Side-chain swaps in a nanobody against a Paenibacillus beta-ketoacyl synthase N-terminal domain-containing protein

Target sequence, possibly one domain of the full protein: MKTELTFNVLYSGTRSGGENQSLVDIAIAQMEANRQWLTDLDVLVLCHHANTSHAERNCAKIRRALDLLDTLPLTLGHSGSQAFSHALSLLEWLMSGGEYRRAVCILADEEFGQNGLPLPVQENPLSIIEIMPL

Starting nanobody (VHH): DVQLVESGGGLVQPGGSLRLSCAASGDTFRIFFMGWYRQAPGKQRELVATIKRNGDSKYADSVKGRFTISRDNAKNTVYLQMNSLRPEDTAVYYCNAFVWITPYELDVYWGQGTLVTVSS

Folding the sequences together gives this model.
């Protein structure tokens, strides 16, 4: 009835301008070091600032790197500052049927140039958030 | 691709009602769900209501009991019936749609907005 979502921040950090790793690679490293986060994972949502084919490739890259064979990989792009709100709206619908009970959402606010390389910015925030129904 | 056109905004007194419409065109069969958001001057855009093709709907707490989202699948149109309007409901109202680009990717499409003014 009041089937709202709860969330738990698993990781929150920033990539400084001196780091060469992409936010996706940092997320993979964090999740690899904390594989308990991946237990019984039904949905992996990657939220990017820009909706490009690069973002789709990154969600598939994460799924392959972490061997998440039974996890639905979703990319939610072009949401800007509203990305988390949009991810919650999406997951409320996906989880309302009872089939999907645990999700991890990666908020990777990273922009890419036309050459496919990350644009240099001073700070690039990364959040990894566990989302579950109440 | 999906195009969304909102209509039905206007000026109304507190306690009044308005009905907004959002007509969808293009690849409408790929729509997963649609929703209404609103943005008051100087504030961030906030969720108001969402609705799936089958009619299942969800609401923000601030509008529960006053607003009703509905859809007409034959017209590919979503409606927002707004009753018991308050000055704090004044905003530009935007329709959006979450649309399957691929089996694994969603995109969000927006209309241009319709202004609702609730003036005491």
């Amino acid at each position: 009835m009041k089937t709202e979502l709860t969330f738990n921040v698993l990781y929150s950090g920033t990539r400084s301008g001196g780091e060469n790793q992409s936010l996706v690679d940092i997320a993979i490293a964090q999740m690899e070091a904390n594989r308990q986060w991946l237990t019984d994972l039904d949905v992996l949502v990657l939220c990017h600032h820009a909706n490009t084919s690069h973002a789709e490739r990154n969600c598939a890259k994460i799924r392959r790197a972490l061997d998440l064979l039974d996890t639905l990989p979703l990319t939610l792009g072009h949401s800007g500052s509203q990305a988390f709100s949009h991810a919650l709206s999406l997951l409320e619908w996906l989880m309302s049927g009872g089939e999907y009970r645990r999700a991890v959402c990666i908020l990777a606010d990273e922009e890419f140039g036309q050459n496919g390389l990350p644009l240099p910015v001073q700070e690039n925030p990364l959040s990894i958030i566990e989302i579950m129904p109440l | 691709d999906v195009q969304l056109v909102e209509s039905g905004g206007g000026l109304v007194q507190p306690g009044g009602s308005l009905r907004l419409s959002c007509a969808a065109s293009g690849d409408t069969f790929r729509i997963f769900f649609m929703g209404w958001y609103r943005q008051a001057p100087g504030k961030q855009r906030e969720l108001v209501a969402t609705i799936k093709r089958n009619g299942d709907s969800k609401y923000a707490d601030s509008v529960k009991g006053r607003f009703t989202i509905s859809r007409d699948n034959a017209k590919n149109t979503v409606y927002l019936q707004m009753n018991s309007l308050r000055p704090e409901d004044t905003a530009v109202y935007y329709c959006n749609a979450f649309v399957w680009i691929t089996p694994y990717e969603l995109d969000v499409y927006w209309g241009q907005g319709t202004l609702v003014t609730v003036s005491s």

The site combines a target helix carrying H86, S89, L90, E92, W93 and L94 with a target strand around L72 to L76. The nanobody's CDR1 lays F32 and F33 on the helix, CDR2 gathers around target W93, and framework residues Y37 and W110 meet target H86. CDR3 follows the strand, pairing backbone to backbone with target T75.

All structures and binding outcomes here are computed predictions, not measurements. Numbering is sequential along each chain rather than by an antibody scheme, and residues belong to the nanobody unless marked as the target's. Each variant is built on and compared with the reference, meaning the best design so far.

1. K52→W replaces a CDR2 lysine that rests against target W93. The predicted result is an affinity loss, so the starting design stays the reference. The variant cannot be placed reliably on the target. Two tryptophans can stack well, but there may be too little room for a second indole here.

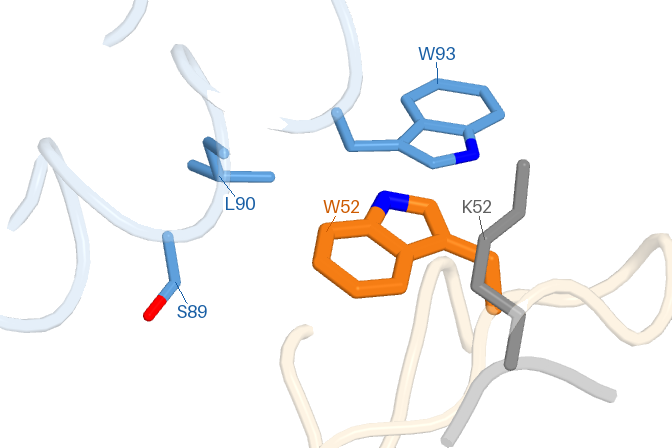
K52→W near target S89, L90 and W93, with the old side chain gray, the new one orange and target residues blue. Only one of the repeated predictions is pictured each time, with dashes for its possible hydrogen bonds; the description keeps to bonds found in a majority of the models.

2. I51→W + K52→W changes that same lysine and its neighbor, which only grazes target W93. Our model estimates that the pair diminishes binding. Again no dependable pose emerges, and the added bulk at 51 does not rescue tryptophan at 52.

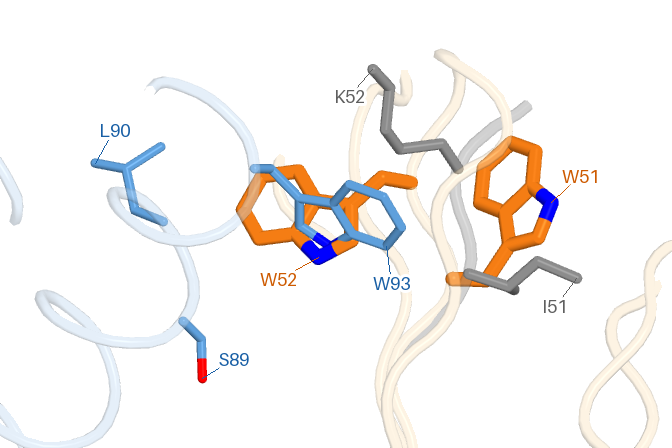
I51→W + K52→W overlaid on the reference pose, with target S89, L90 and W93.

3. F98→H + E105→R alters CDR3, where F98 contacts target L76 and H86, and E105 lies against the like-charged target E56. The predicted effect on binding is unfavorable. There is no trustworthy pose to inspect. Arginine should relieve the repulsion, but its length or the loss of the hydrophobic phenyl ring could outweigh that.

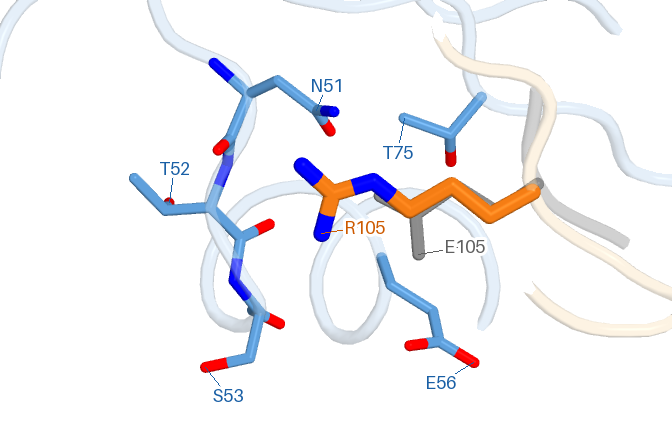
E105→R overlaid on the reference pose, with target N51, E56 and T75.

4. K52→L puts a branched hydrocarbon in place of the lysine beside target W93. Predicted affinity shows a large gain, and this variant becomes the reference. L52 touches the same tryptophan, so the difference probably lies in the quality of the contact. Leucine offers a nonpolar surface without lysine's charge to bury or tryptophan's bulk to accommodate.

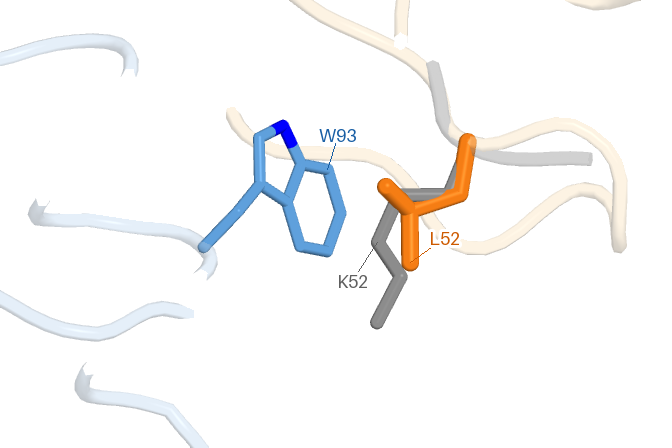
K52→L beside target W93.

5. F33→L + L106→T changes two residues that touch target L90. F33 also covers target S89 and W93, while the L106 backbone pairs with target T75 and G77. Our model estimates sharply diminished binding. It finds no convincing pose, perhaps because both swaps shrink the hydrophobic cover over the helix, though their effects cannot be separated.

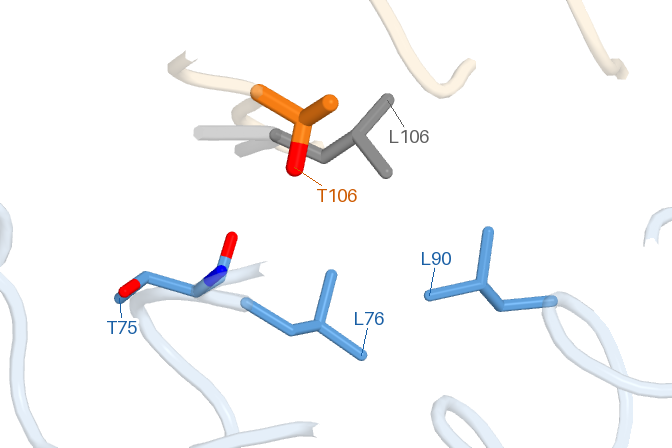
L106→T overlaid on the reference pose, with target T75, L76 and L90.

6. K58→Q replaces a CDR2 lysine that lies along target E92 and W93 and hydrogen-bonds to the backbone of target M1. The computed call on binding is strongly unfavorable. The variant's placement is uncertain. Glutamine can still donate hydrogen bonds, but it lacks a positive charge that may matter near target E92.

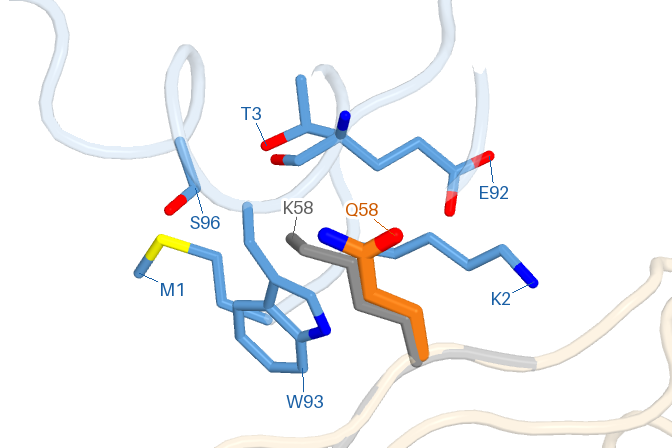
K58→Q overlaid on the reference pose, with target M1, E92 and W93.

7. K58→N puts a shorter amide where lysine meets target M1, E92 and W93. The prediction is a large affinity loss. No reliable complex results here either. Asparagine gives up both the charge and much of the reach, and either could be responsible.

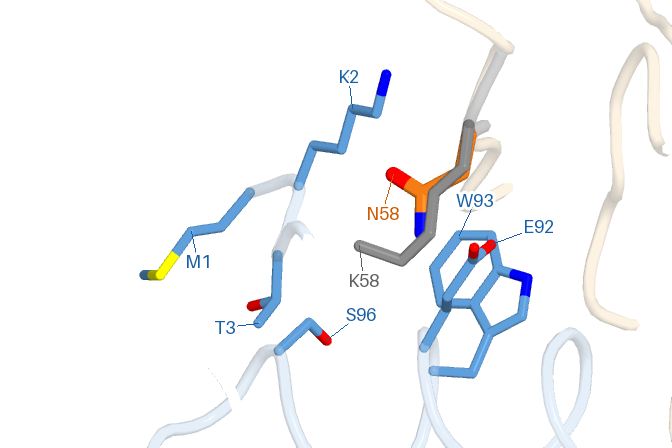
K58→N with target M1, E92 and W93.

8. S57→M lengthens a CDR2 serine that only brushes target M1 and W93. Our model estimates that binding falls steeply. The methionine finds no lasting partner and the nanobody shifts: F98 gains target L90 and L106 gains target L74, while F33 loses target S89 and D56 loses target W93. The serine may help set the loop's position.

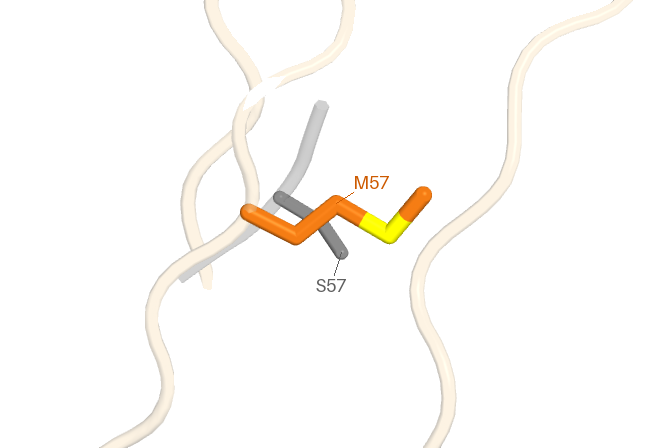
S57→M with the earlier nanobody overlaid on the new pose, and no target residue near enough to draw.

9. F98→Y + D107→Q changes a ring touching target L76, H86 and S89, and a CDR3 aspartate hydrogen-bonded to target H78. The predicted call is favorable, and both swaps join L52 in the reference. Y98 touches and hydrogen-bonds to target H86. Q107 hydrogen-bonds to target N51 and lies against target G77 and H78. Nearby, V108 gains backbone hydrogen bonds to target G77 and H78, and Y37 trades its bond to target S89 for one to target H86, although T50 loses its packing against target W93. The richer polar network plausibly explains the gain, but neither swap can take the credit alone.

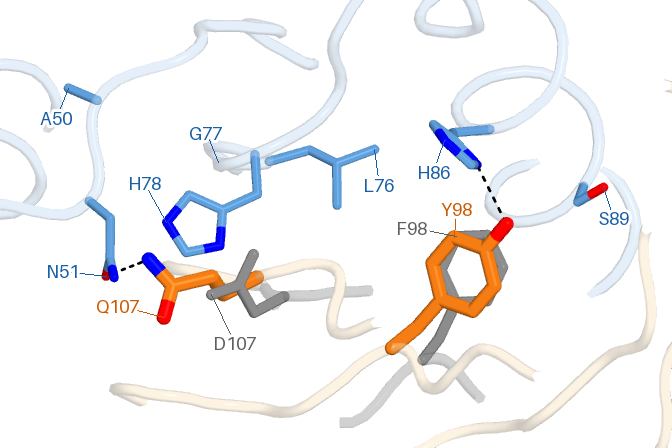
F98→Y + D107→Q with target N51, G77, H78 and H86.

10. R53→S + E105→D shortens a CDR2 arginine with no persistent target contact and the glutamate near target E56. Predicted affinity suffers a large loss. Without a credible pose, this variant cannot say which swap is responsible. Aspartate does keep the negative charge at 105.

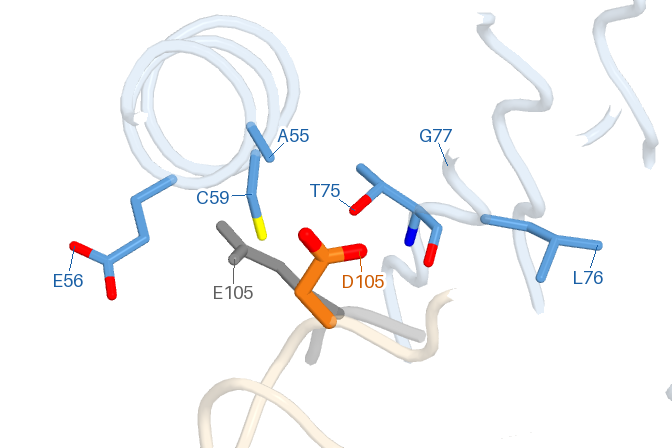
E105→D overlaid on the reference pose, with target A55, E56 and T75.

11. Y98→F + Y104→N removes the hydroxyl from the ring bonded to target H86 and replaces a CDR3 tyrosine that lies on target L72 and P73, its backbone paired with target T75. Our model estimates greatly diminished binding. F98 touches target L76 and H86 without the hydrogen bond, and N104 only skims the strand. The bonds from Y37 to target H86 and from V108 to target H78 also disappear. Weaker strand packing and a thinner polar network could both contribute.

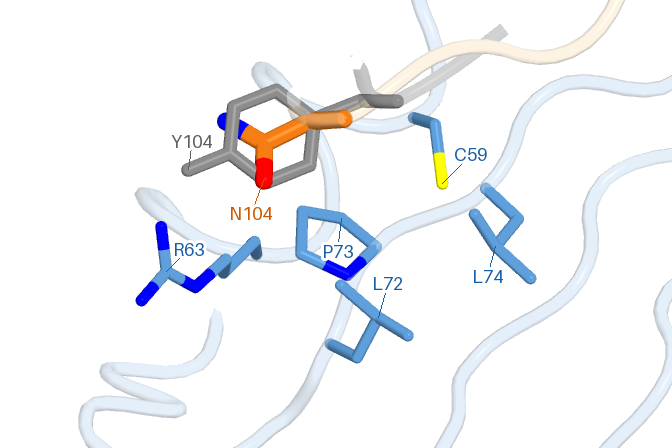
Y104→N with target L72, P73 and L74.

12. F33→P + E105→R replaces the ring over target S89, L90 and W93 and reverses the charge near target E56. The modelled effect on binding is strongly unfavorable. No pose is well supported. Proline removes an aromatic surface and may distort CDR1, but arginine could also be at fault, since both variants containing it fare worse.

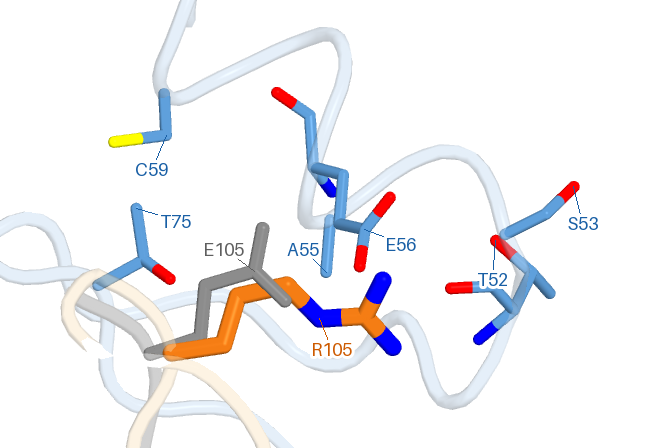
E105→R overlaid on the reference pose, with target S53, E56 and T75.

13. K58→H puts an imidazole in place of the lysine along target E92 and W93. The result is a large loss in predicted affinity. The binding geometry is unresolved, but histidine, like the two amides, is shorter than lysine and mostly neutral. That suggests a need for length, positive charge or both.

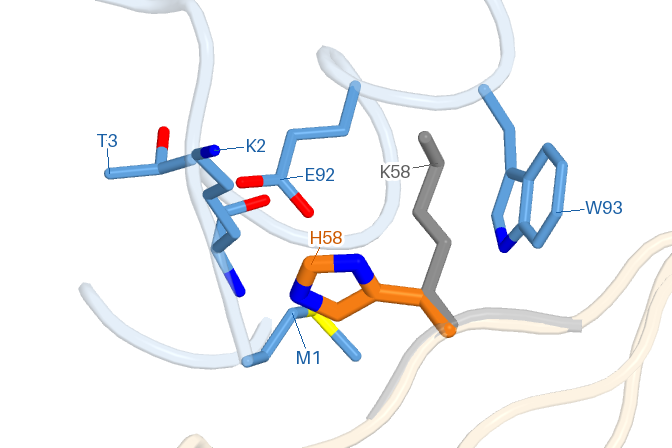
K58→H overlaid on the reference pose, with target M1, E92 and W93.

14. T50→R replaces a small CDR2 residue hydrogen-bonded to target W93. Our model estimates much weaker binding. It cannot settle on a pose. A long, charged side chain probably sacrifices that bond and crowds the tryptophan.

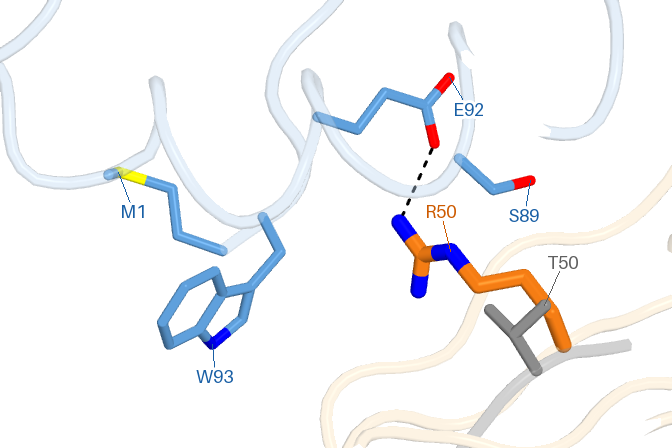
T50→R with target S89, E92 and W93.

15. E105→D, now alone, trims one methylene from the acid near target E56. The computed call is strongly unfavorable. D105 hydrogen-bonds to target T75 and presses against target E56, and T50 regains its packing on target W93. However, Q107 loses contact with target G77 and V108 loses its bond to target H78. Like charges in contact and a disturbed CDR3 may cost more than the new bond returns.

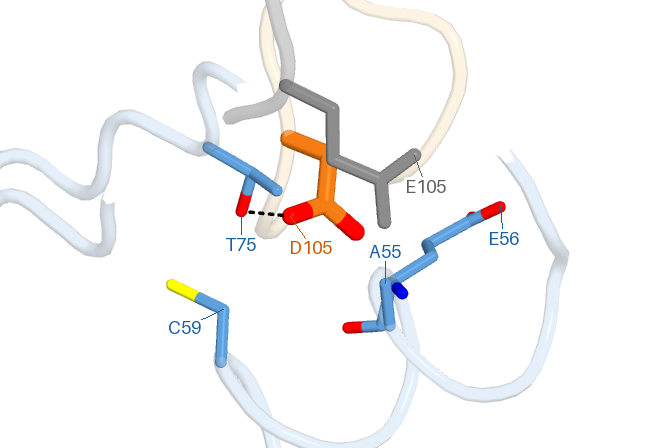
E105→D with target A55, E56, C59 and T75.

16. R53→S, also alone, removes the arginine that has no regular partner on the target. Predicted affinity drops a long way. The variant has no dependable pose, and direct contacts do not explain the loss.

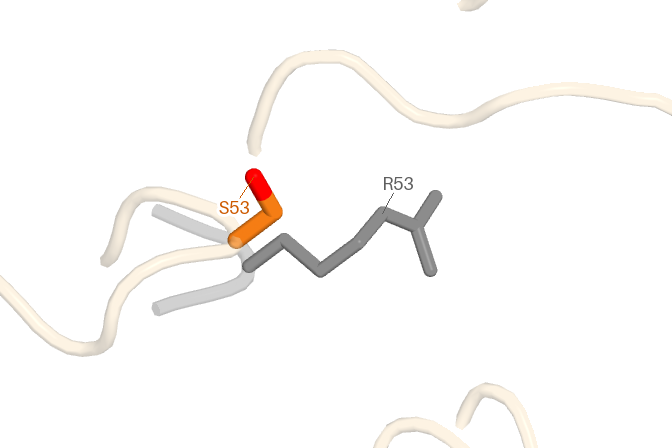
R53→S overlaid on the reference pose, with no target residue near enough to draw.

17. N96→D + L106→F changes a CDR3 asparagine that grazes target H86 and the leucine resting on target L90. Our model estimates that the pair diminishes binding. F106 keeps that contact and the backbone bonds to target T75 and G77 while adding target L74, and Y98 picks up target L76 and L90. Yet the bonds from Y37 to target H86 and from V108 to target H78 are lost. Either the larger ring or the new charge may upset that network.

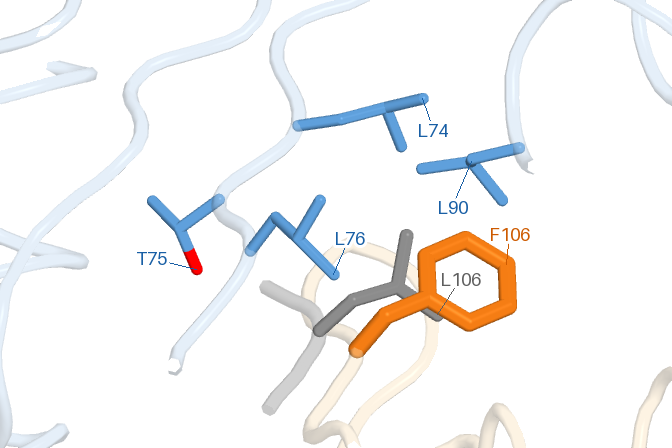
L106→F with target L74, T75, L76 and L90.

18. S57→A + Y59→M alters a serine in glancing contact with target W93 and a CDR2 tyrosine with no consistent target contact. The predicted effect on binding is strongly unfavorable. No reliable pose is available to explain it, though one or both residues may support the shape of CDR2.

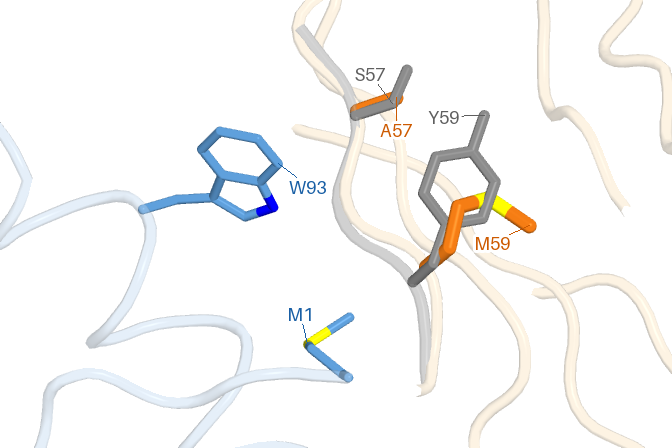
S57→A + Y59→M overlaid on the reference pose, with target M1 and W93.

The best design is variant 9, carrying K52→L + F98→Y + D107→Q. Its predicted binding is far better than the starting design's, with moderate confidence in the modelled interface.

Final sequence: DVQLVESGGGLVQPGGSLRLSCAASGDTFRIFFMGWYRQAPGKQRELVATILRNGDSKYADSVKGRFTISRDNAKNTVYLQMNSLRPEDTAVYYCNAYVWITPYELQVYWGQGTLVTVSS

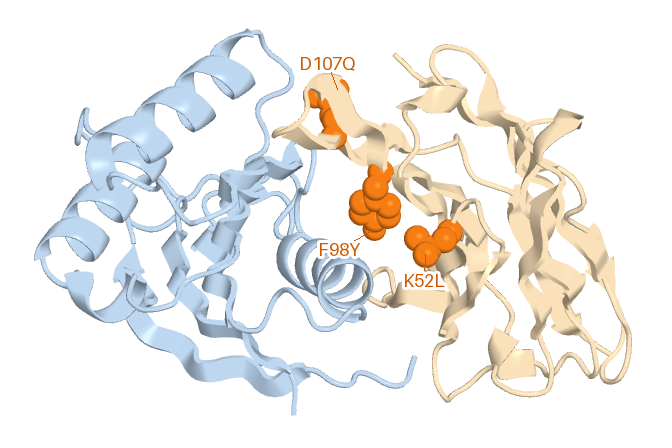
The final complex, with the target pale blue, the nanobody pale orange and side chains that differ from the start as orange spheres.

On the target helix, the predictions favor close-fitting hydrophobic cover for L90 and W93. The nanobody supplies aromatic rings at 32 and 33 and a medium-sized aliphatic residue at 52, where leucine is the only swap to improve predicted binding by itself. Around these, the preference is for a small hydrogen-bonding residue at 50 and a long, positive lysine at 58, beside target E92.

Along the strand, the predictions favor CDR3 backbone pairing with target T75 and G77, flanked by an aromatic ring at 104 and leucine at 106. Tyrosine at 98 and glutamine at 107, favored as a pair, join Y37 and V108 in hydrogen bonding to target H86, N51 and H78.

The changes they disfavor are great bulk at 50 or 52, shorter neutral residues at 58, aspartate at 105, and extra packing that comes at the expense of the polar network. R53 and S57 are also best kept: although they make little or no contact with the target, a single swap at either sharply lowers predicted binding.